# A nanobody against the helix and strand surface of a RelE/ParE family toxin

The target is a RelE/ParE family toxin from a type II toxin-antitoxin system of the DPANN group of archaea. The site combines a helical face, bearing both hydrophobic and acidic side chains, with a strand near the N-terminus.

Target sequence: MSYQLKWSNLALESLEKLPFEIAERILKKLDQVKENPKHFIEGLVGLDFKKVRVGDYRVLVDLLENEKIIAIRDLGHRKNIYKKYKTD

Starting nanobody (VHH): QVKLEESGGGLVQAGGSLRLSCAASGSGINLNLMGWFRQAPGKEREFVADILPKYGTAYYADSVKGRFTIYRDNYKNTVYLQMNSLKPEDTAVYYCNAMDAKLGIEYWGQGTQVTVSS

Modelled complex:
């Protein structure tokens, strides 16, 4: 039972900014995730979305279990990605 | 501005094959995601397949996995959907879809009919 990946505009743009080889590793990981999402998708303290770890990178997702959709919100390096979502 | 033109639909017997094409034309084309959805009469539009043209990475709905192949020709800004082992259940209007992530614009084609007779 495979989930559908649904890409946001922001996530597609963030992917385009990464070095090609890093982007490919993320895409390969997401292929695994959609086959077994609860194994790979982790919650985040203080945020209403979840994450997938890919080396030093994080993919921010919503898991829509009823629809069998993983909505990809954004992605980026672990040192930077959460700065967009923290309060000023 | 980008236009999507679908072609390749038609009538085919069950077990047959068709190849759909979706060509993007216009200026400043930068399509991060291209793919296909389909809609049968009385049903909601459903995802079939898409591809990230830069990477060649493709995704498929479970119902078409192993039978359909999406692939790209980046020189022509065109994606293809090779549909093999067609079933009557594949009968639908097939819509090309594409996204320009930088501009935040989603494009849809007008659709091409695929009819699979038993």
């Amino acid at each position: 039972m495979s989930y559908q990946l649904k890409w946001s505009n922001l996530a597609l743009e963030s992917l385009e900014k990464l070095p090609f080889e890093i982007a490919e590793r993320i895409l390969k990981k997401l292929d695994q995730v959609k086959e077994n999402p609860k194994h790979f998708i982790e919650g985040l303290v203080g945020l209403d979305f979840k994450k997938v770890r890919v080396g030093d990178y994080r993919v921010l997702v919503d898991l829509l279990e009823n629809e069998k959709i993983i909505a990809i919100r954004d992605l980026g390096h672990r040192k930077n990605i959460y700065k967009k979502y923290k309060t000023d | 501005q980008v236009k999507l033109e679908e072609s390749g639909g038609g009538l085919v017997q069950a077990g047959g094959s068709l190849r759909l094409s979706c060509a993007a034309s216009g200026s400043g084309i930068n399509l991060n995601l291209m793919g296909w959805f389909r809609q049968a009469p009385g049903k909601e539009r459903e995802f079939v397949a898409d591809i990230l043209p830069k990477y060649g990475t493709a995704y498929y709905a479970d119902s078409v996995k192993g039978r359909f192949t999406i692939y790209r020709d980046n020189y022509k800004n065109t994606v293809y959907l090779q549909m093999n082992s067609l079933k009557p259940e594949d009968t639908a209007v097939y819509y090309c879809n594409a996204m320009d992530a930088k501009l935040g614009i989603e494009y849809w084609g007008q659709g091409t009919q695929v009819t699979v007779s038993s």

All structures and outcomes here come from calculations of the interface, and none has been checked by experiment. Numbering is sequential along each chain and follows no antibody scheme. Mutations are always in the binder, and each variant is compared with the parent sequence, meaning the best design so far, which only an improvement replaces.

## The CDR loops and their target contacts

Problem: L33 in CDR1 rests against target W7 and L12. Y55 in CDR2 sits among target L15, F20, A23 and L27 and hydrogen bonds to the L15 backbone. What does L33M/Y55F do?

Solution: Predicted affinity falls. M33 keeps the same partners, while F55 loses the hydrogen bond and adds contact with target E16. Binder N32 and K54 also gain E16 contacts, but M99 loses its packing against target N9 and L12. That loss may matter, though neither mutation can be blamed alone.

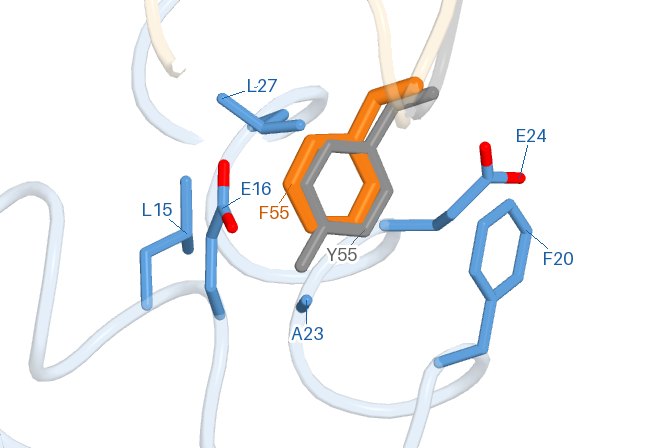
Y55F among target L15, F20, A23 and L27, with the old side chain gray, the new one orange and target residues blue. Here and below, any dashes link polar atoms that lie close in one sampled model; only those that persist from model to model count as bonds in the text.

Problem: G104 in CDR3 only grazes target N9. How does G104I fare?

Solution: It is strongly disfavored by the calculation, which finds no reliable binding arrangement. The loop may need glycine's flexibility, or may lack room for a side chain that branches so near the backbone.

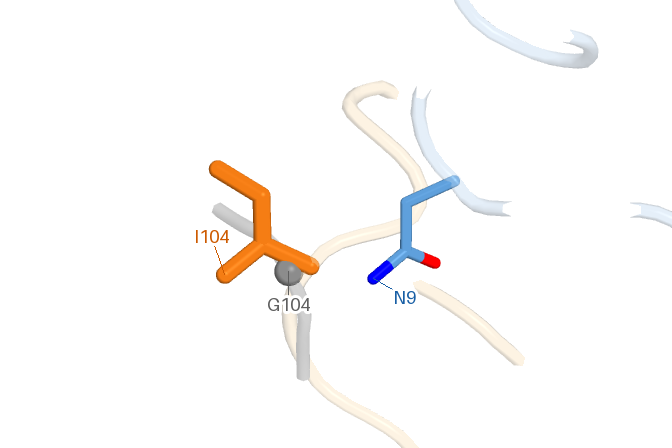
G104I beside target N9, overlaid on the parent pose.

Problem: L52 in CDR2 lies against target L27. What follows from L52H?

Solution: The modelled interaction gets much weaker, and the nanobody's placement becomes uncertain. A polar imidazole ring is probably a poor substitute in a contact between two leucines.

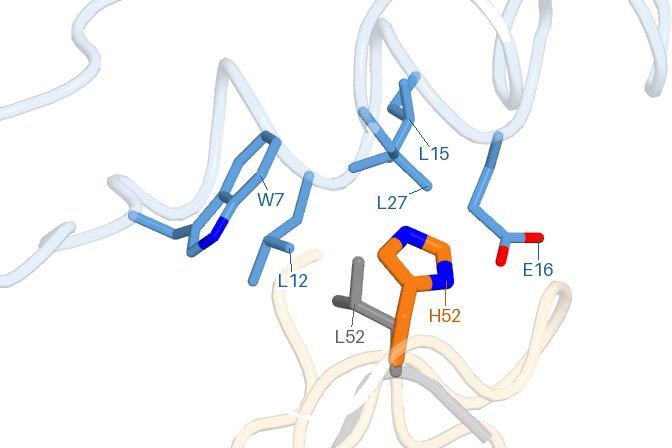
L52H overlaid on the parent pose near target W7, L12, L15 and L27.

Problem: N32 in CDR1 touches target L12 and hydrogen bonds to E16, while Y59 in CDR2 meets L5 on the target strand. What is the effect of N32D/Y59M?

Solution: The predicted effect is strongly negative, with no dependable complex. Aspartate could repel target E16, and methionine removes a flat ring from the strand contact. Either or both may be responsible.

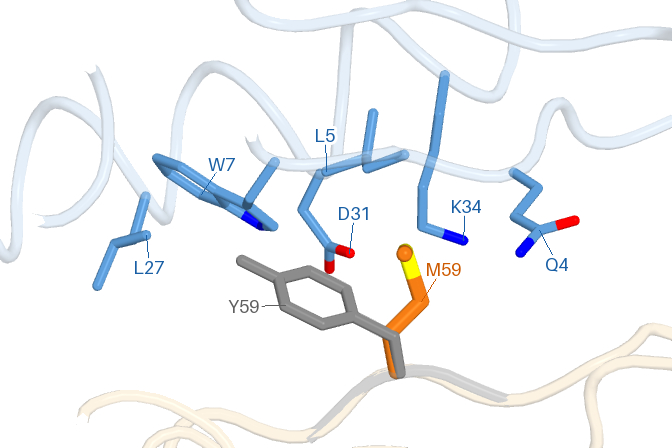
Y59M overlaid on the parent pose near target Q4, L5, W7 and K34.

Problem: N32E alone changes the residue that meets target L12 and E16. Which way does the prediction move?

Solution: Predicted affinity falls steeply, and no trustworthy pose emerges. The likely cause is that a hydrogen bond donor becomes a negative charge facing target E16, which would also fit the result with aspartate.

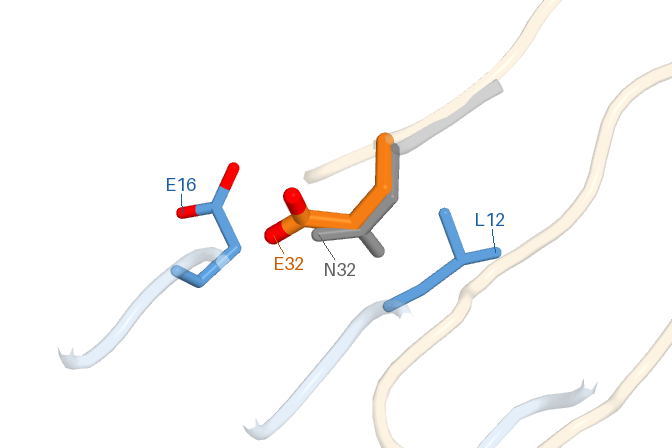
N32E with target L12 and E16, overlaid on the parent pose.

Problem: K54 in CDR2 leans on target F20. What happens with K54Y?

Solution: The mutation is predicted to be very harmful. Two aromatic rings can pair well, but here the model cannot settle on a complex. Lysine's flexibility and positive charge may better suit a spot near target E16.

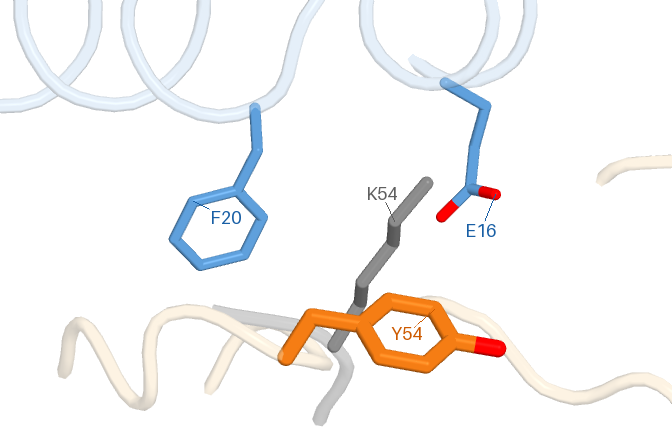
K54Y with target E16 and F20, overlaid on the parent pose.

## CDR3 at target N9, CDR2 across the helices and strand

Problem: Y55 occupies the hydrophobic patch around target L15, and M99 in CDR3 contacts target N9 and L12. How does Y55F/M99Q compare?

Solution: Predicted affinity is about unchanged, so the parent sequence stays. F55 fills the patch without the hydrogen bond, and Q99 only brushes target W7, N9 and L12. Binder K54 leaves target F20 to contact E16 and hydrogen bond to its backbone. These gains and losses may cancel.

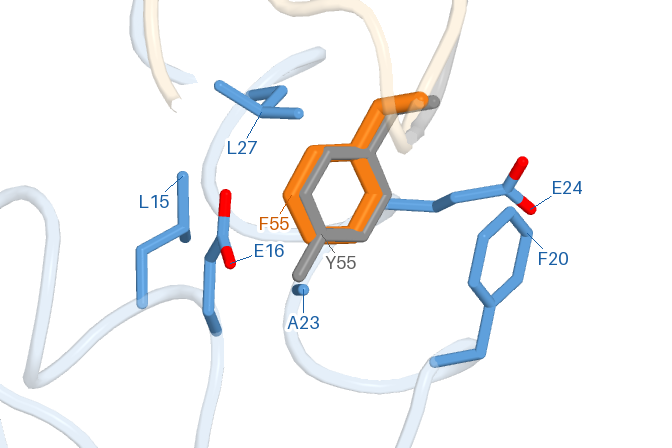
Y55F surrounded by target L15, E16, F20, A23 and L27.

Problem: Y55F/M99W alters the same contacts, at the hydrophobic patch and at target N9 and L12. What does this pair do?

Solution: The modelled interaction gets far weaker, leaving no credible pose. Since this variant differs from the previous one only at position 99, tryptophan is implicated, probably because its rigid double ring is too large.

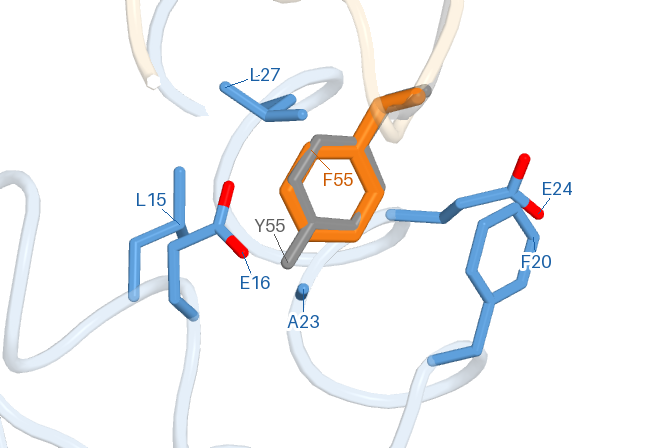
Y55F beside target L15, F20, A23 and L27.

Problem: Y59 rests on target L5. How is Y59L received?

Solution: It is heavily disfavored by the calculation, and the binding geometry is unresolved. Hydrophobic character alone seems insufficient here, and tyrosine's reach, ring or hydroxyl may be needed.

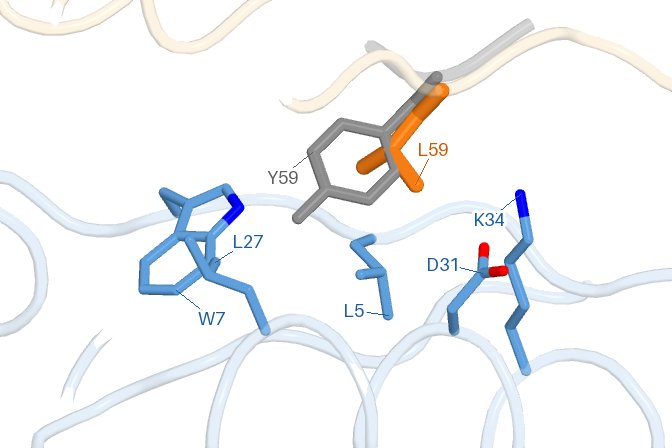
Y59L near target L5, W7, D31 and K34.

Problem: M99 contacts target N9 and L12, while G104 just reaches N9. What comes of M99Y/G104R?

Solution: The predicted effect is negative. Y99 keeps both contacts and hydrogen bonds to target E13, R104 forms a salt bridge with E13, and binder Y59 gains a hydrogen bond to target W7. However, binder N32 leaves target L12, and framework K65 loses its salt bridge to target E35, along with its proximity to the like-charged K34. The new bonds may come at the cost of shifting the whole nanobody.

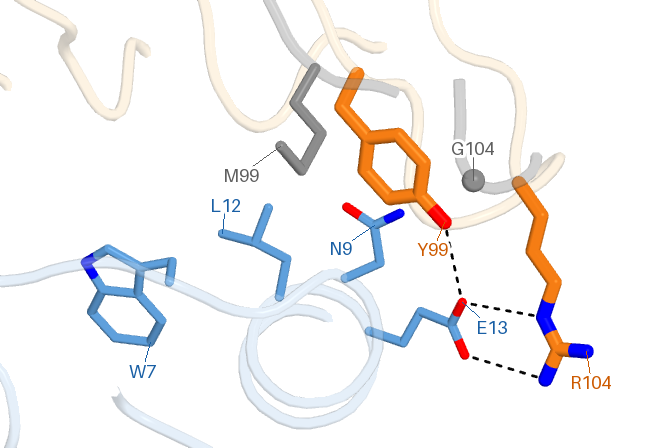
M99Y/G104R with target W7, N9, L12 and E13.

Problem: L52I replaces the leucine touching target L27 with its isomer. What is the result?

Solution: Predicted affinity falls. I52 keeps target L27 and adds W7, while binder K54 trades target F20 for a hydrogen bond to the E16 backbone. These contacts do not readily explain the decline.

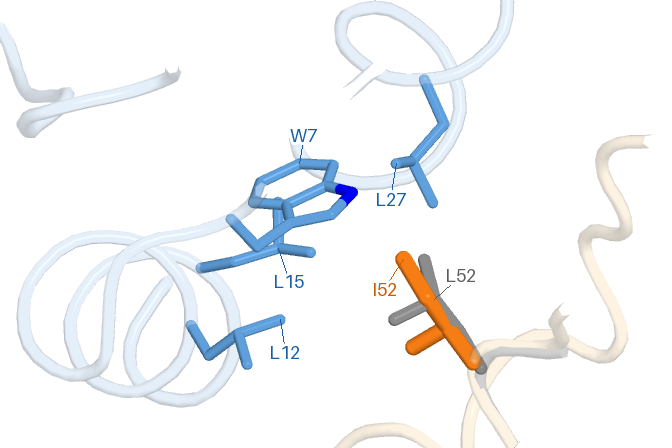
L52I among target W7, L12, L15 and L27.

Problem: P53 in CDR2 makes no lasting target contact, while Y55 fills the hydrophobic patch and bonds to the target L15 backbone. How does P53V/Y55F fare?

Solution: Predicted affinity rises, and this variant becomes the parent sequence. V53 also lacks a lasting contact, and F55 covers the patch plus target E16, without the hydrogen bond. Binder N32 and K54 both settle against E16, with K54 bonding to its backbone and leaving target F20, while M99 loosens from target N9. Removing proline may let CDR2 seat the phenylalanine better, but neither mutation is tested alone, so the credit belongs to the pair.

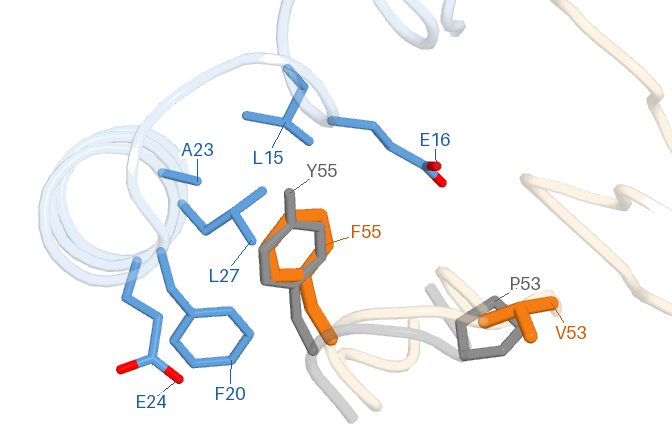
P53V/Y55F with target L15, E16, F20, A23 and L27.

## Around target L12 and the hydrophobic patch

Problem: In the new parent sequence, L33 makes only glancing contact with target L12. What does L33R do?

Solution: The modelled interaction gets much weaker. R33 still only skims L12, binder K102 gains a backbone hydrogen bond to target E13, and Y59 loses a contact with target K34. These small changes do not account for so large a drop, though burying a charge in hydrophobic surroundings might.

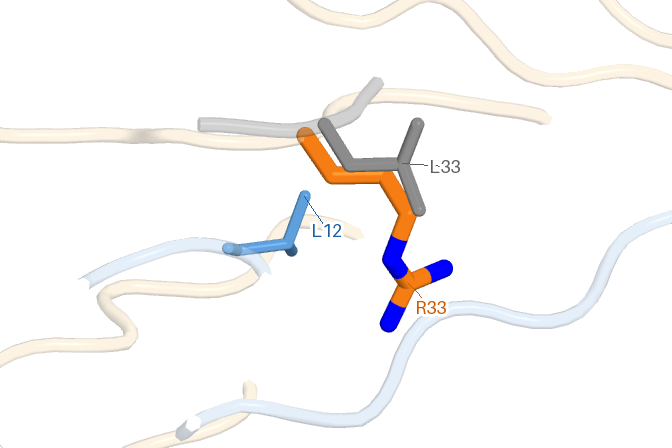
L33R next to target L12.

Problem: L33 lightly touches target L12, and F55 contacts target L15, E16, F20, A23 and L27. What is expected of L33W/F55Y?

Solution: The pair is predicted to be very harmful, and no well-defined complex results. The starting design accommodates Y55, so crowding by W33 is a plausible cause, although tyrosine might behave differently alongside V53.

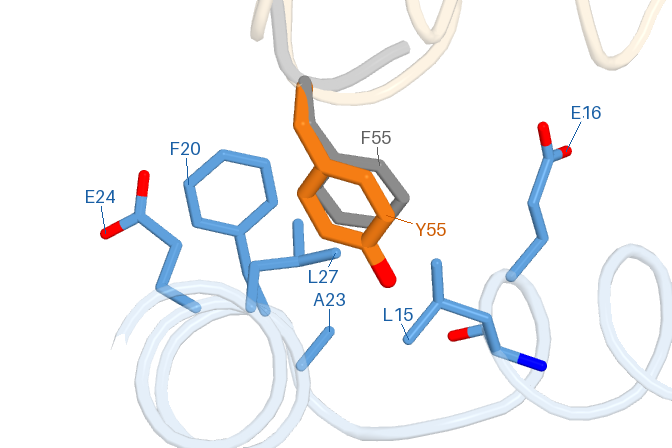
F55Y overlaid on the parent pose among target L15, F20, A23 and L27.

Problem: F55 lies in the hydrophobic patch, and Y59 now meets target L5 and K34. What happens with F55G/Y59H?

Solution: Predicted affinity falls sharply, and the nanobody cannot be placed reliably. Glycine probably leaves the patch uncovered, while histidine offers the strand a smaller, more polar ring. Their separate effects are unknown.

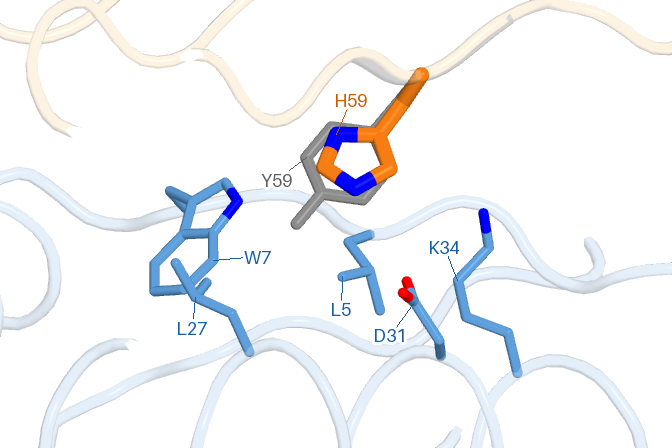
Y59H overlaid on the parent pose near target L5, W7, D31 and K34.

Problem: M99 now only brushes target N9 and L12. How does M99R compare?

Solution: It is favored by the calculation and joins P53V/Y55F in the parent sequence. R99 rests against target L12 and hydrogen bonds to N9 and the W7 backbone. Arginine seems to suit this mixed surface because its flexible stem covers the leucine while its tip donates hydrogen bonds.

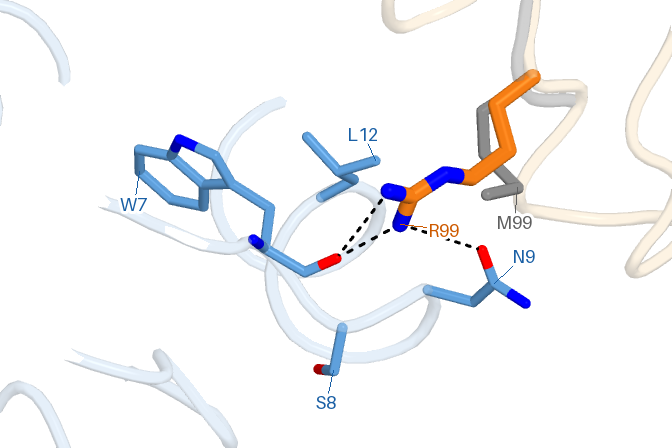
M99R with target W7, S8, N9 and L12.

Problem: L33 remains in slight contact with target L12. What is the effect of L33N?

Solution: The predicted effect is strongly negative, with no convincing pose. Together with the arginine result, this suggests that leucine provides hydrophobic support for the binding loops despite touching little of the target.

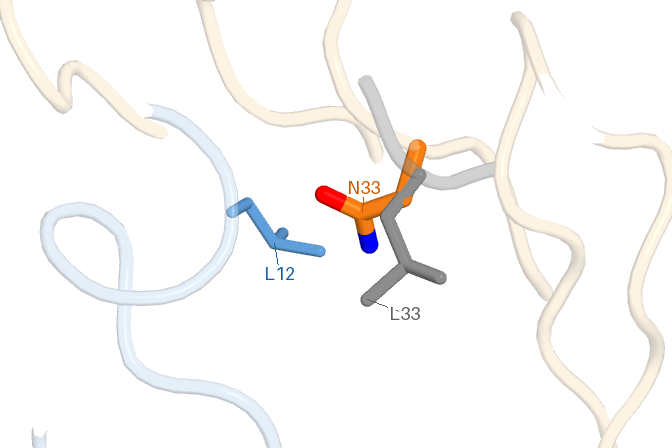
L33N beside target L12.

Problem: F55 is surrounded by target L15, E16, F20, A23 and L27. What follows from F55K?

Solution: The modelled interaction gets far weaker, and the arrangement of the complex is uncertain. Lysine could in principle pair with target E16, but the patch is mostly nonpolar and probably prefers a ring to a charge.

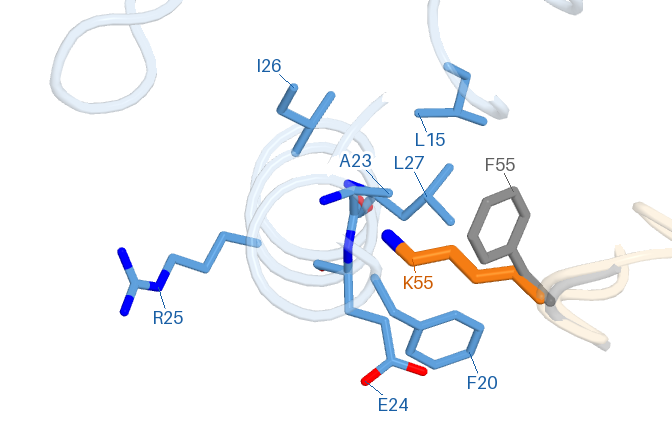
F55K overlaid on the parent pose among target L15, F20, A23 and L27.

## The whole interface

The best design carries P53V/Y55F/M99R. Its modelled interaction is far stronger than that of the starting nanobody, and its interface is predicted with confidence.

Final sequence: QVKLEESGGGLVQAGGSLRLSCAASGSGINLNLMGWFRQAPGKEREFVADILVKFGTAYYADSVKGRFTIYRDNYKNTVYLQMNSLKPEDTAVYYCNARDAKLGIEYWGQGTQVTVSS

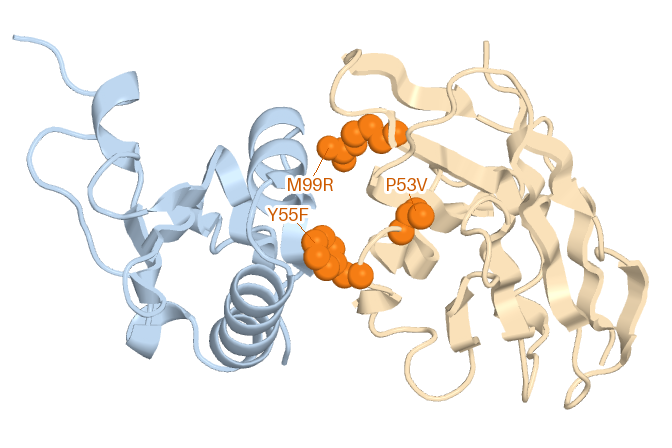
The final complex, with the target pale blue, the binder pale orange and the side chains changed by P53V/Y55F/M99R as orange spheres.

The predictions favor an aromatic ring at binder position 55, set into the patch formed by target L15, F20, A23 and L27, with phenylalanine plus V53 the best combination tried. Around it, they favor leucine at 52 against target W7 and L27, lysine at 54 beside target E16 and F20, and tyrosine at 59 on target L5.

At position 99 they favor arginine, whose long chain reaches target N9 and the W7 backbone while covering L12. At 32 they favor a neutral hydrogen bond donor facing target E16, and they keep L33 and G104 despite their light contacts. Framework F47 and Y60 meet target Q4, and A101 and K102 in CDR3 extend the interface along target N9, L12 and E13, though these positions are untested.

The calculations argue against acidic residues at 32, polar or charged ones at 33, histidine or isoleucine at 52, tyrosine at 54, lysine at 55, replacing Y59, tryptophan at 99 and isoleucine at 104. Added contacts alone do not guarantee a higher predicted affinity, so each mutation is best judged by its effect on the whole interface.